User: The target is a DUF1330 domain-containing protein from Rhodospirillales.

Target sequence: MSAYMIFDVRRGDDRDAMKPYGEKVMSTLEPYGGKIIAASDDVVVREGDWDFDRILIVEFPSMEAAQAWYDSPEYQEILPIRLKANSDQMVIVDGLSAD

Starting nanobody, numbered sequentially along the chain: EVQLQASGGGLVQAGGSLRLSCAASGRTYNFPVMAWFRQAPGKEREFVTAIRWNGGPISYTDSVKGRFTISRDNAKNTVYLEMNSLKPEDTAVYYCATENIFFSYNPEDPSAYDYWGQGTQVTVSS

Here is the predicted structure of the unmutated complex.
Amino acid sequence: MSAYMIFDVRRGDDRDAMKPYGEKVMSTLEPYGGKIIAASDDVVVREGDWDFDRILIVEFPSMEAAQAWYDSPEYQEILPIRLKANSDQMVIVDGLSAD
Amino acid sequence: EVQLQASGGGLVQAGGSLRLSCAASGRTYNFPVMAWFRQAPGKEREFVTAIRWNGGPISYTDSVKGRFTISRDNAKNTVYLEMNSLKPEDTAVYYCATENIFFSYNPEDPSAYDYWGQGTQVTVSS
Repeated sequence: MSAYMIFDVRRGDDRDAMKPYGEKVMSTLEPYGGKIIAASDDVVVREGDWDFDRILIVEFPSMEAAQAWYDSPEYQEILPIRLKANSDQMVIVDGLSAD
Repeated sequence: EVQLQASGGGLVQAGGSLRLSCAASGRTYNFPVMAWFRQAPGKEREFVTAIRWNGGPISYTDSVKGRFTISRDNAKNTVYLEMNSLKPEDTAVYYCATENIFFSYNPEDPSAYDYWGQGTQVTVSS
């Protein structure tokens, strides 16, 4: 049963500060089966008071894999770079079973 | 590994036209934003235009509005720049660029782009 990370990526002002994060983040995802399945700066808001810069969706093979990625030593090493530079928001949700 | 291959430059007379192409490879998804920049000799790299994956053009720098048109073919993972009514002032190396998708950016700032093509020379003679 897949799990989905939904990442509200906020616009930052200091790209140089983010470069080490950007260089490494994909390699942290691969061991946990993380796969980017959507990325859009052109989010169509139909209802509600949403204000987005970018929505990124990453599919993992399970909730356990997604949380193991987030808690991994490799991701935790680079996470402070993003948290210091940006005000992003992220949630992880379970996918539905095919039962 | 992201790779961008820009092509289509050349020598053209003022008032002429060129079409640049930039083909992207190395990912299984289309990039949310792709952009064209240019750099004339002795000048800083300058924003020309950018386009969203599922939207139209984001903006054009003022000096090219009405003359240049950006478009993309997502099936080919390729962005195009149609350049019409070319002026000697358009002479530059034209670079295509795209972003790292894990952080947001100002599309007109060259520091927002992590992946760059090698550039293609456009020369407009009077």

All structures and outcomes here are computed predictions, not measurements.

The first trial puts proline in place of the binder's Asn106, a CDR3 residue that grazes target Arg11 and Arg15. What happens?

Model: The mutation is predicted to be tolerated, and the starting design remains the baseline. Pro106 rests against target Arg11, and binder Tyr105 gains contact with target Asp14, without a clear benefit.

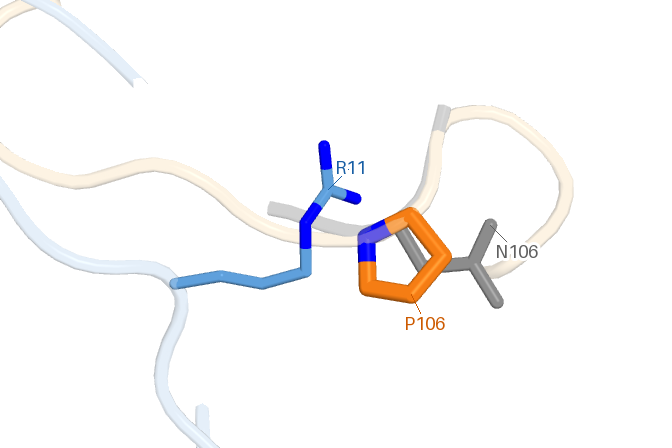
Proline in place of Asn106 beside target Arg11, with the old side chain gray, the new one orange and the target blue. In every panel, a dashed line is a polar contact in that particular model; the description keeps to bonds found in a majority of the models.

User: Next come isoleucine in place of Asn30 in CDR1 and, in CDR3, proline in place of Ile101, glycine in place of Ser104 and serine in place of Ala112. Asn30 has no steady contact. On the target, Ile101 packs against Ile36, Ala39 and Leu56, Ser104 meets Arg11, and Ala112 brushes Arg15.

Model: This design scores above the start and becomes the baseline. Ile30 reaches target Ile36, while Pro101 touches target Met26 and Ile36 and retains a backbone hydrogen bond to target Arg54. Gly104 makes only faint contact, and Ser112's backbone bonds to target Arg15. Binder Phe102 also gains target Phe7 and Tyr21. Proline and glycine may reshape the loop favorably, but no single mutation can take the credit.

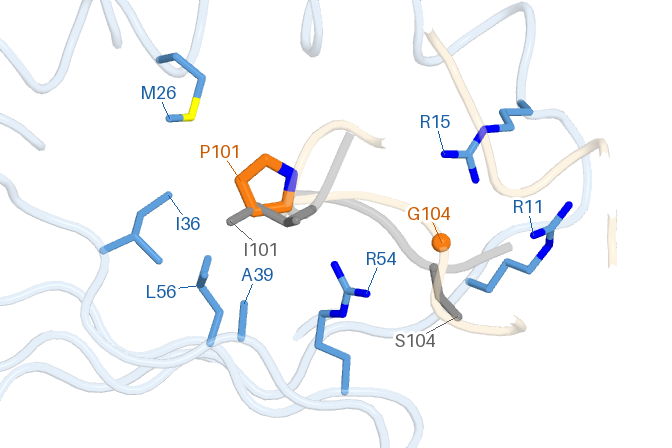
Proline in place of Ile101 and glycine in place of Ser104, with target residues including Arg11, Met26, Ile36 and Arg54.

User: What about asparagine in place of Phe103, whose ring lies against target Arg15, Met18, Tyr21 and Gly22?

Model: The score is about level, so the baseline stays. Asn103 keeps only target Met18, while binder Arg52 gains a salt bridge to target Asp42. An aromatic ring seems dispensable at 103.

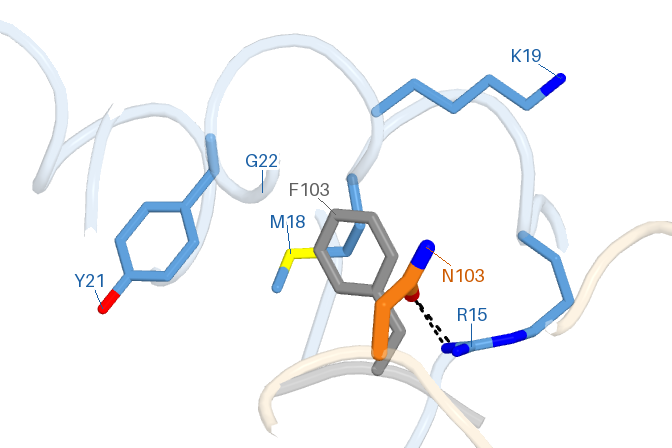
Asparagine in place of Phe103, with target Arg15, Met18, Tyr21 and Gly22.

User: And lysine in place of Tyr29, a CDR1 residue with no steady target contact in this baseline?

Model: It is predicted to be tolerated and is not kept. Lys29 finds no lasting partner either, which probably explains the indifference.

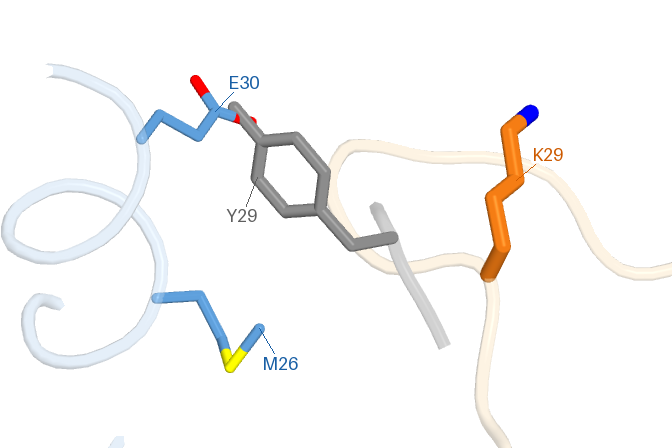
Lysine in place of Tyr29, with target Met26 and Glu30.

User: Now CDR3 takes serine in place of Asn100, phenylalanine in place of Tyr105, arginine in place of Ser111 and tryptophan in place of Tyr113. On the target, Asn100 hydrogen-bonds to the Gly22 backbone and Tyr105 leans on Arg11. Ser111's backbone bonds to target Arg15, which Tyr113 skims.

Model: Together they come out neutral, leaving the baseline unchanged. The backbones of Ser100 and Phe105 bond to target Arg54 and Arg11 respectively, and Phe105 touches target Asp41. Arg111 loses the bond to target Arg15, and Trp113 has no steady contact. Gains and losses may cancel.

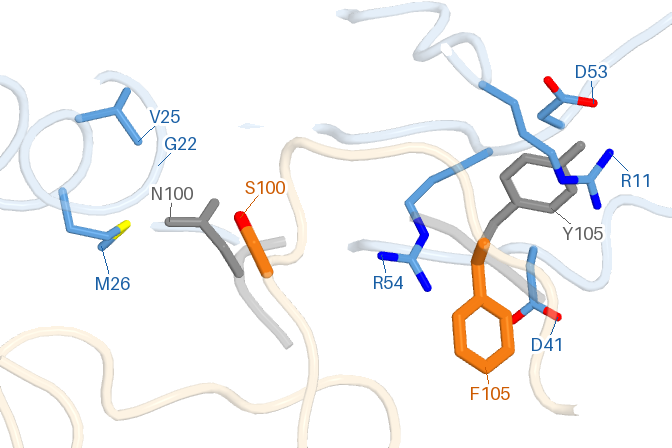
Phenylalanine in place of Tyr105 and serine in place of Asn100, with target residues including Arg11, Gly22, Asp41 and Arg54.

User: Consider isoleucine in place of both Phe102 and Tyr105, arginine in place of Asp109 and threonine in place of Tyr115. Phe102 sits among target Met5, Phe7, Tyr21, Val25, Met26, Leu29 and Leu56. Tyr105 touches target Arg11, Asp109 has no steady partner, and Tyr115 grazes target Gly22.

Model: The set is predicted to be severely damaging and is dropped. The binder can no longer be placed reliably on the target. Losing the ring from that hydrophobic pocket is a plausible cause, though the other mutations could contribute.

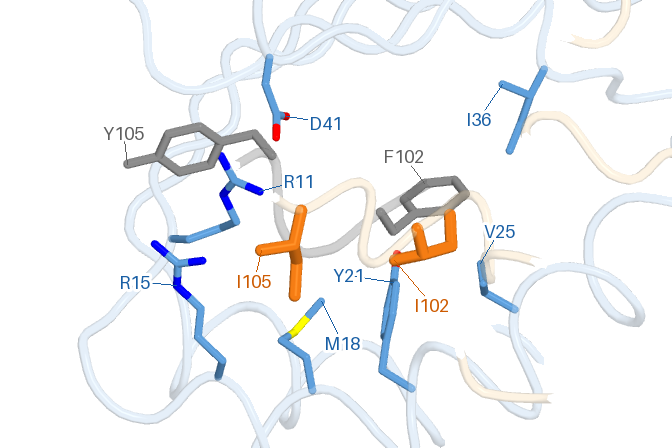
Isoleucine in place of Phe102 and Tyr105, with target residues including Arg11, Tyr21, Val25 and Ile36.

User: Another trial has leucine in place of Arg52 in CDR2, threonine in place of Pro101, tyrosine in place of Phe103 and isoleucine in place of Ser112. On the target, Arg52 brushes Asp42, Pro101 contacts Met26, Ile36 and Arg54, Phe103 covers the helical patch around Met18, and Ser112 bonds to Arg15.

Model: It scores far below the baseline and is discarded. No dependable binding arrangement emerges, so there are no contacts to show which mutation is responsible.

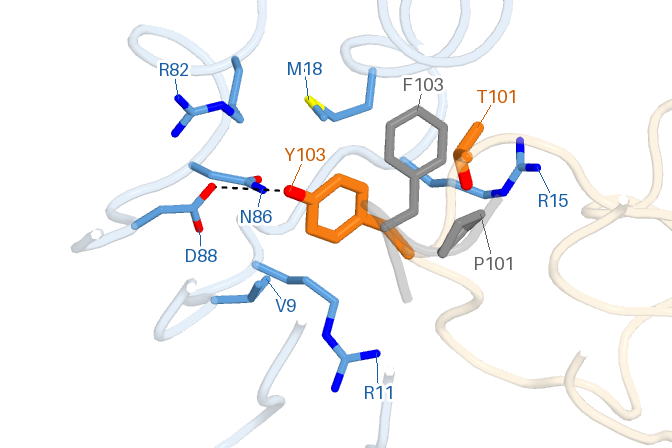
Tyrosine in place of Phe103 and threonine in place of Pro101, with target residues including Arg11, Arg15 and Met18.

User: What of just valine in place of Pro101 and isoleucine in place of Ser112, which have those same contacts?

Model: The pair is predicted to be very damaging, again with no trustworthy placement, and is left behind. Both this trial and the previous one remove the proline and introduce Ile112. Since the starting design docks with isoleucine at 101, bulk at 112 is a reasonable suspect, but neither mutation is isolated.

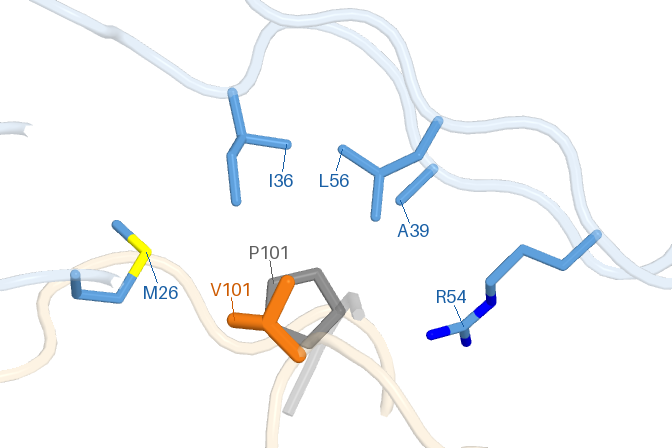
Valine in place of Pro101, with target Met26, Ile36, Ala39, Arg54 and Leu56.

User: How does arginine fare in place of Tyr115, which only skims target Gly22?

Model: It is predicted to be tolerated, and the baseline holds. Arg115 reaches target Glu23 and binder Arg52 pairs with target Asp42, but binder Arg27 loses its salt bridge to target Glu30. This looks like an even trade.

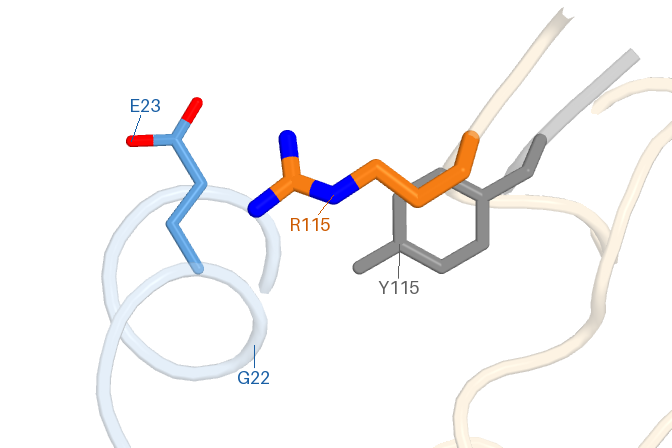
Arginine in place of Tyr115, with target Gly22 and Glu23.

User: And glycine in place of Tyr105, which rests on target Arg11?

Model: That is predicted to be advantageous, and it joins the baseline. The backbones of binder residues 103, 104 and 105 now hydrogen-bond to target Arg11, Arg15 and Asp41 respectively, and binder Arg52 forms a salt bridge with target Asp42. Glycine's small size and flexibility probably let the main chain settle against this charged surface.

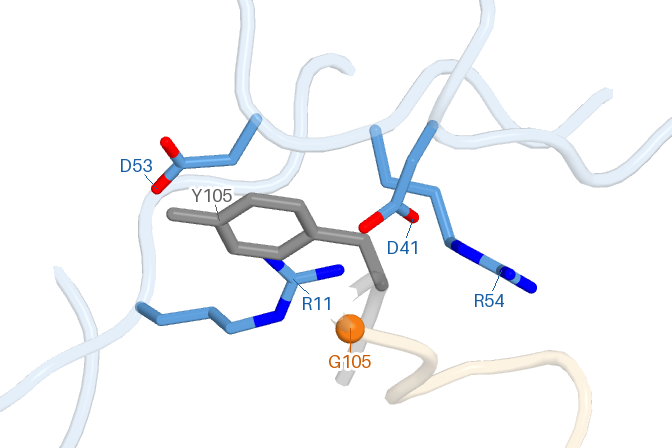
Glycine in place of Tyr105, with target Arg11, Asp41, Asp53 and Arg54.

User: Next is histidine in place of Phe102 with leucine in place of Gly104. Phe102 occupies the target's hydrophobic pocket, and Gly104's backbone bonds to target Arg15.

Model: This scores far below the baseline and is not carried forward. The binder shifts, and His102 retains only target Tyr21, Val25 and Leu56. Leu104 presses into target Arg11, Asp41, Asp53 and Arg54. A polar ring among greasy residues and a greasy side chain among charges could both be costly.

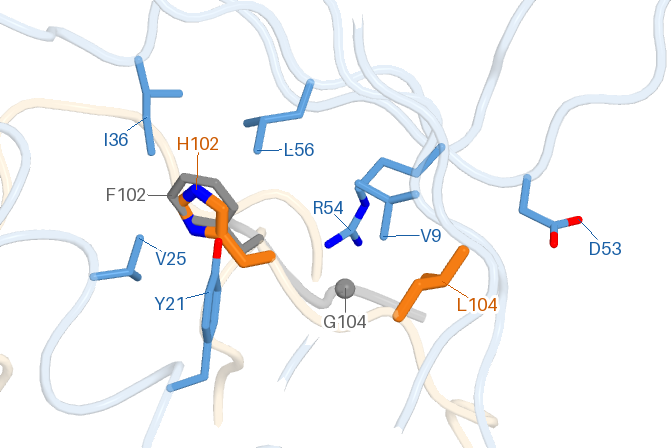
Histidine in place of Phe102 and leucine in place of Gly104, with target residues including Tyr21, Val25, Arg54 and Leu56.

User: What about tryptophan in place of Phe102, in that same pocket, with isoleucine in place of Phe103? Phe103 lies on target Arg15, Met18 and Gly22, its backbone bonded to target Arg11.

Model: The pair scores above the baseline and replaces it. Trp102 keeps target Phe7, Tyr21, Val25, Met26, Leu29, Ile36 and Leu56, and adds Val58. Ile103 preserves the backbone bond and the packing against target Arg15 and Met18. The larger ring may fill the pocket better, although its effect cannot be separated from the isoleucine's.

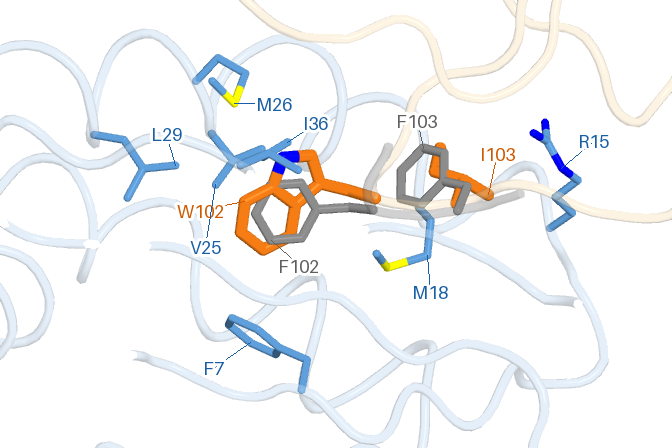
Tryptophan in place of Phe102 and isoleucine in place of Phe103, with target residues including Phe7, Met18, Val25 and Leu29.

User: Suppose tryptophan goes in place of Glu99, which forms a salt bridge from CDR3 to target Arg54.

Model: The mutation is predicted to be damaging, so Glu99 stays. Trp99 merely brushes target Arg15 and Asp41, and binder Ile103 loses its bond to target Arg11. The likely cost is giving up a charge pair for bulk that finds little to pack against.

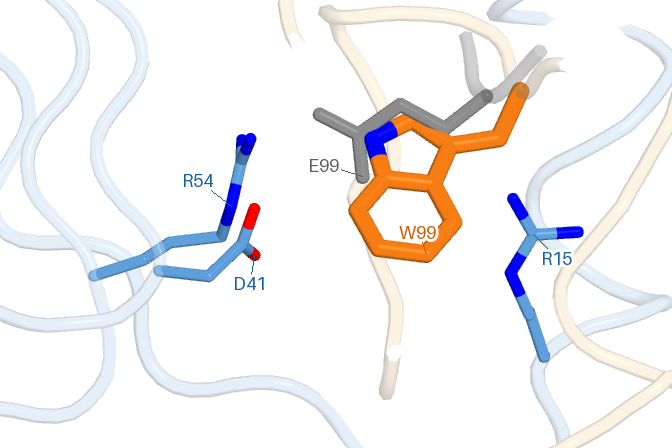
Tryptophan in place of Glu99, with target Arg15, Asp41 and Arg54.

User: And aspartate in place of Gly104, with its backbone bond to target Arg15?

Model: It scores far below the baseline, which keeps glycine. Asp104 forms salt bridges with target Arg11 and Arg54, but also sits near the like charges of target Asp41 and Asp53. Binder Arg52 and Ile103 lose their links to target Asp42 and Arg11. Repulsion may contribute, and since the leucine design also suffered, crowding or lost flexibility may matter too.

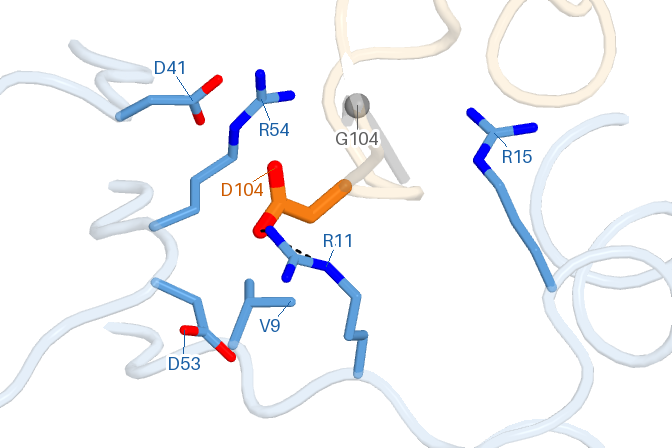
Aspartate in place of Gly104, with target residues including Arg11, Asp41, Asp53 and Arg54.

User: Now take tyrosine in place of Thr28, glycine in place of Ile103, serine in place of Gly105 and threonine in place of Asp114. Thr28 has no steady contact. On the target, Ile103 engages Arg11, Arg15 and Met18, Gly105 now just grazes Arg11 and Asp41, and Asp114 forms a salt bridge with Arg15.

Model: The combination is predicted to be heavily damaging and is set aside. Tyr28 gains target Lys35 and Ile36, Gly103's backbone bonds to target Arg54, Ser105 makes little contact, and Thr114 meets target Gly22 and Glu23. The salt bridge disappears, and binder Trp102 loses target Met26 and Leu29. The loop seems less well seated, though the blame cannot be divided.

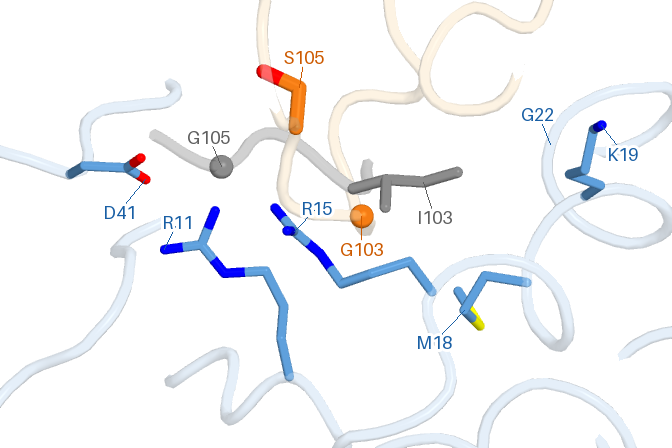
Glycine in place of Ile103 and serine in place of Gly105, with target residues including Arg11, Arg15, Met18 and Asp41.

User: What about serine in place of Trp53, a CDR2 residue without steady target contact?

Model: It is predicted to be advantageous and enters the baseline. Ser53 has no steady contact either, but binder Tyr29 gains target Ile36 and binder Ile103 gains target Lys19. Any effect is presumably indirect, and the contacts do not establish its cause.

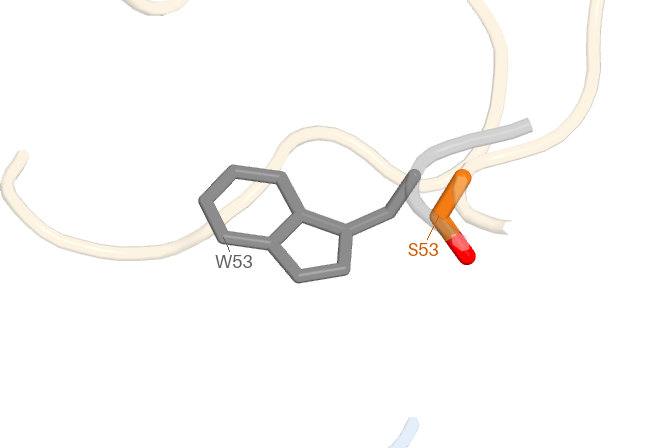
Serine in place of Trp53, with no target residue near enough to be drawn.

User: And threonine in place of Asn100, which packs against target Gly22 and hydrogen-bonds to its backbone?

Model: This scores far below the baseline, so Asn100 remains. Thr100 loses the bond and only brushes target Gly22 and Arg54, while binder Tyr29, Trp102 and Ile103 each lose a contact. Serine was tolerated here alongside other mutations in an earlier baseline, so threonine's branched shape may matter as well as the missing bond.

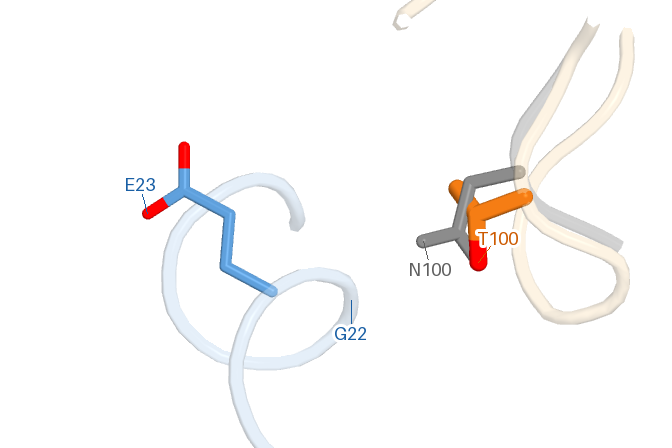
Threonine in place of Asn100, with target Gly22 and Glu23.

User: Which design is best overall?

Model: The baseline carrying Ile30, Ser53, Pro101, Trp102, Ile103, Gly104, Gly105 and Ser112. It scores far above the start, with a confidently predicted interface.

Final sequence: EVQLQASGGGLVQAGGSLRLSCAASGRTYIFPVMAWFRQAPGKEREFVTAIRSNGGPISYTDSVKGRFTISRDNAKNTVYLEMNSLKPEDTAVYYCATENPWIGGNPEDPSSYDYWGQGTQVTVSS

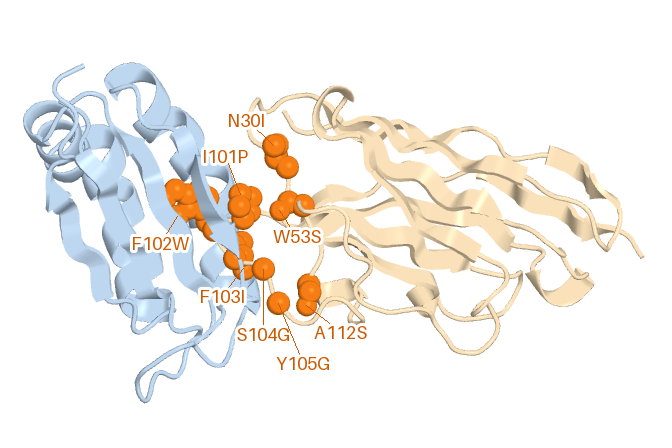
The final complex, with the target pale blue, the binder pale orange and side chains that differ from the start as orange spheres.

User: What does this target want from a binder?

Model: The predictions favor an interface carried mainly by CDR3. At its center is a large aromatic residue at binder position 102, tryptophan in the best design, filling the pocket between the target's helical Tyr21, Val25, Met26 and Leu29 and its strand residues Phe7, Ile36, Leu56 and Val58. Beside it, binder Pro101 rests on target Ile36, and the more permissive position 103 covers target Met18.

They favor glycine at binder positions 104 and 105, leaving the nearby main chain to bond with target Arg11 and Arg15. Around this core, binder Asn100 bonds to target Gly22, and binder Glu99, Asp114 and Arg52 pair with target Arg54, Arg15 and Asp42 respectively. Serine is preferred to tryptophan at binder position 53.

On the binder, the predictions argue against tryptophan at 99, threonine at 100 and aspartate at 104. Less certainly, because these came with other mutations, they discourage isoleucine or histidine at 102, leucine at 104, and replacing Pro101 while adding bulk at 112.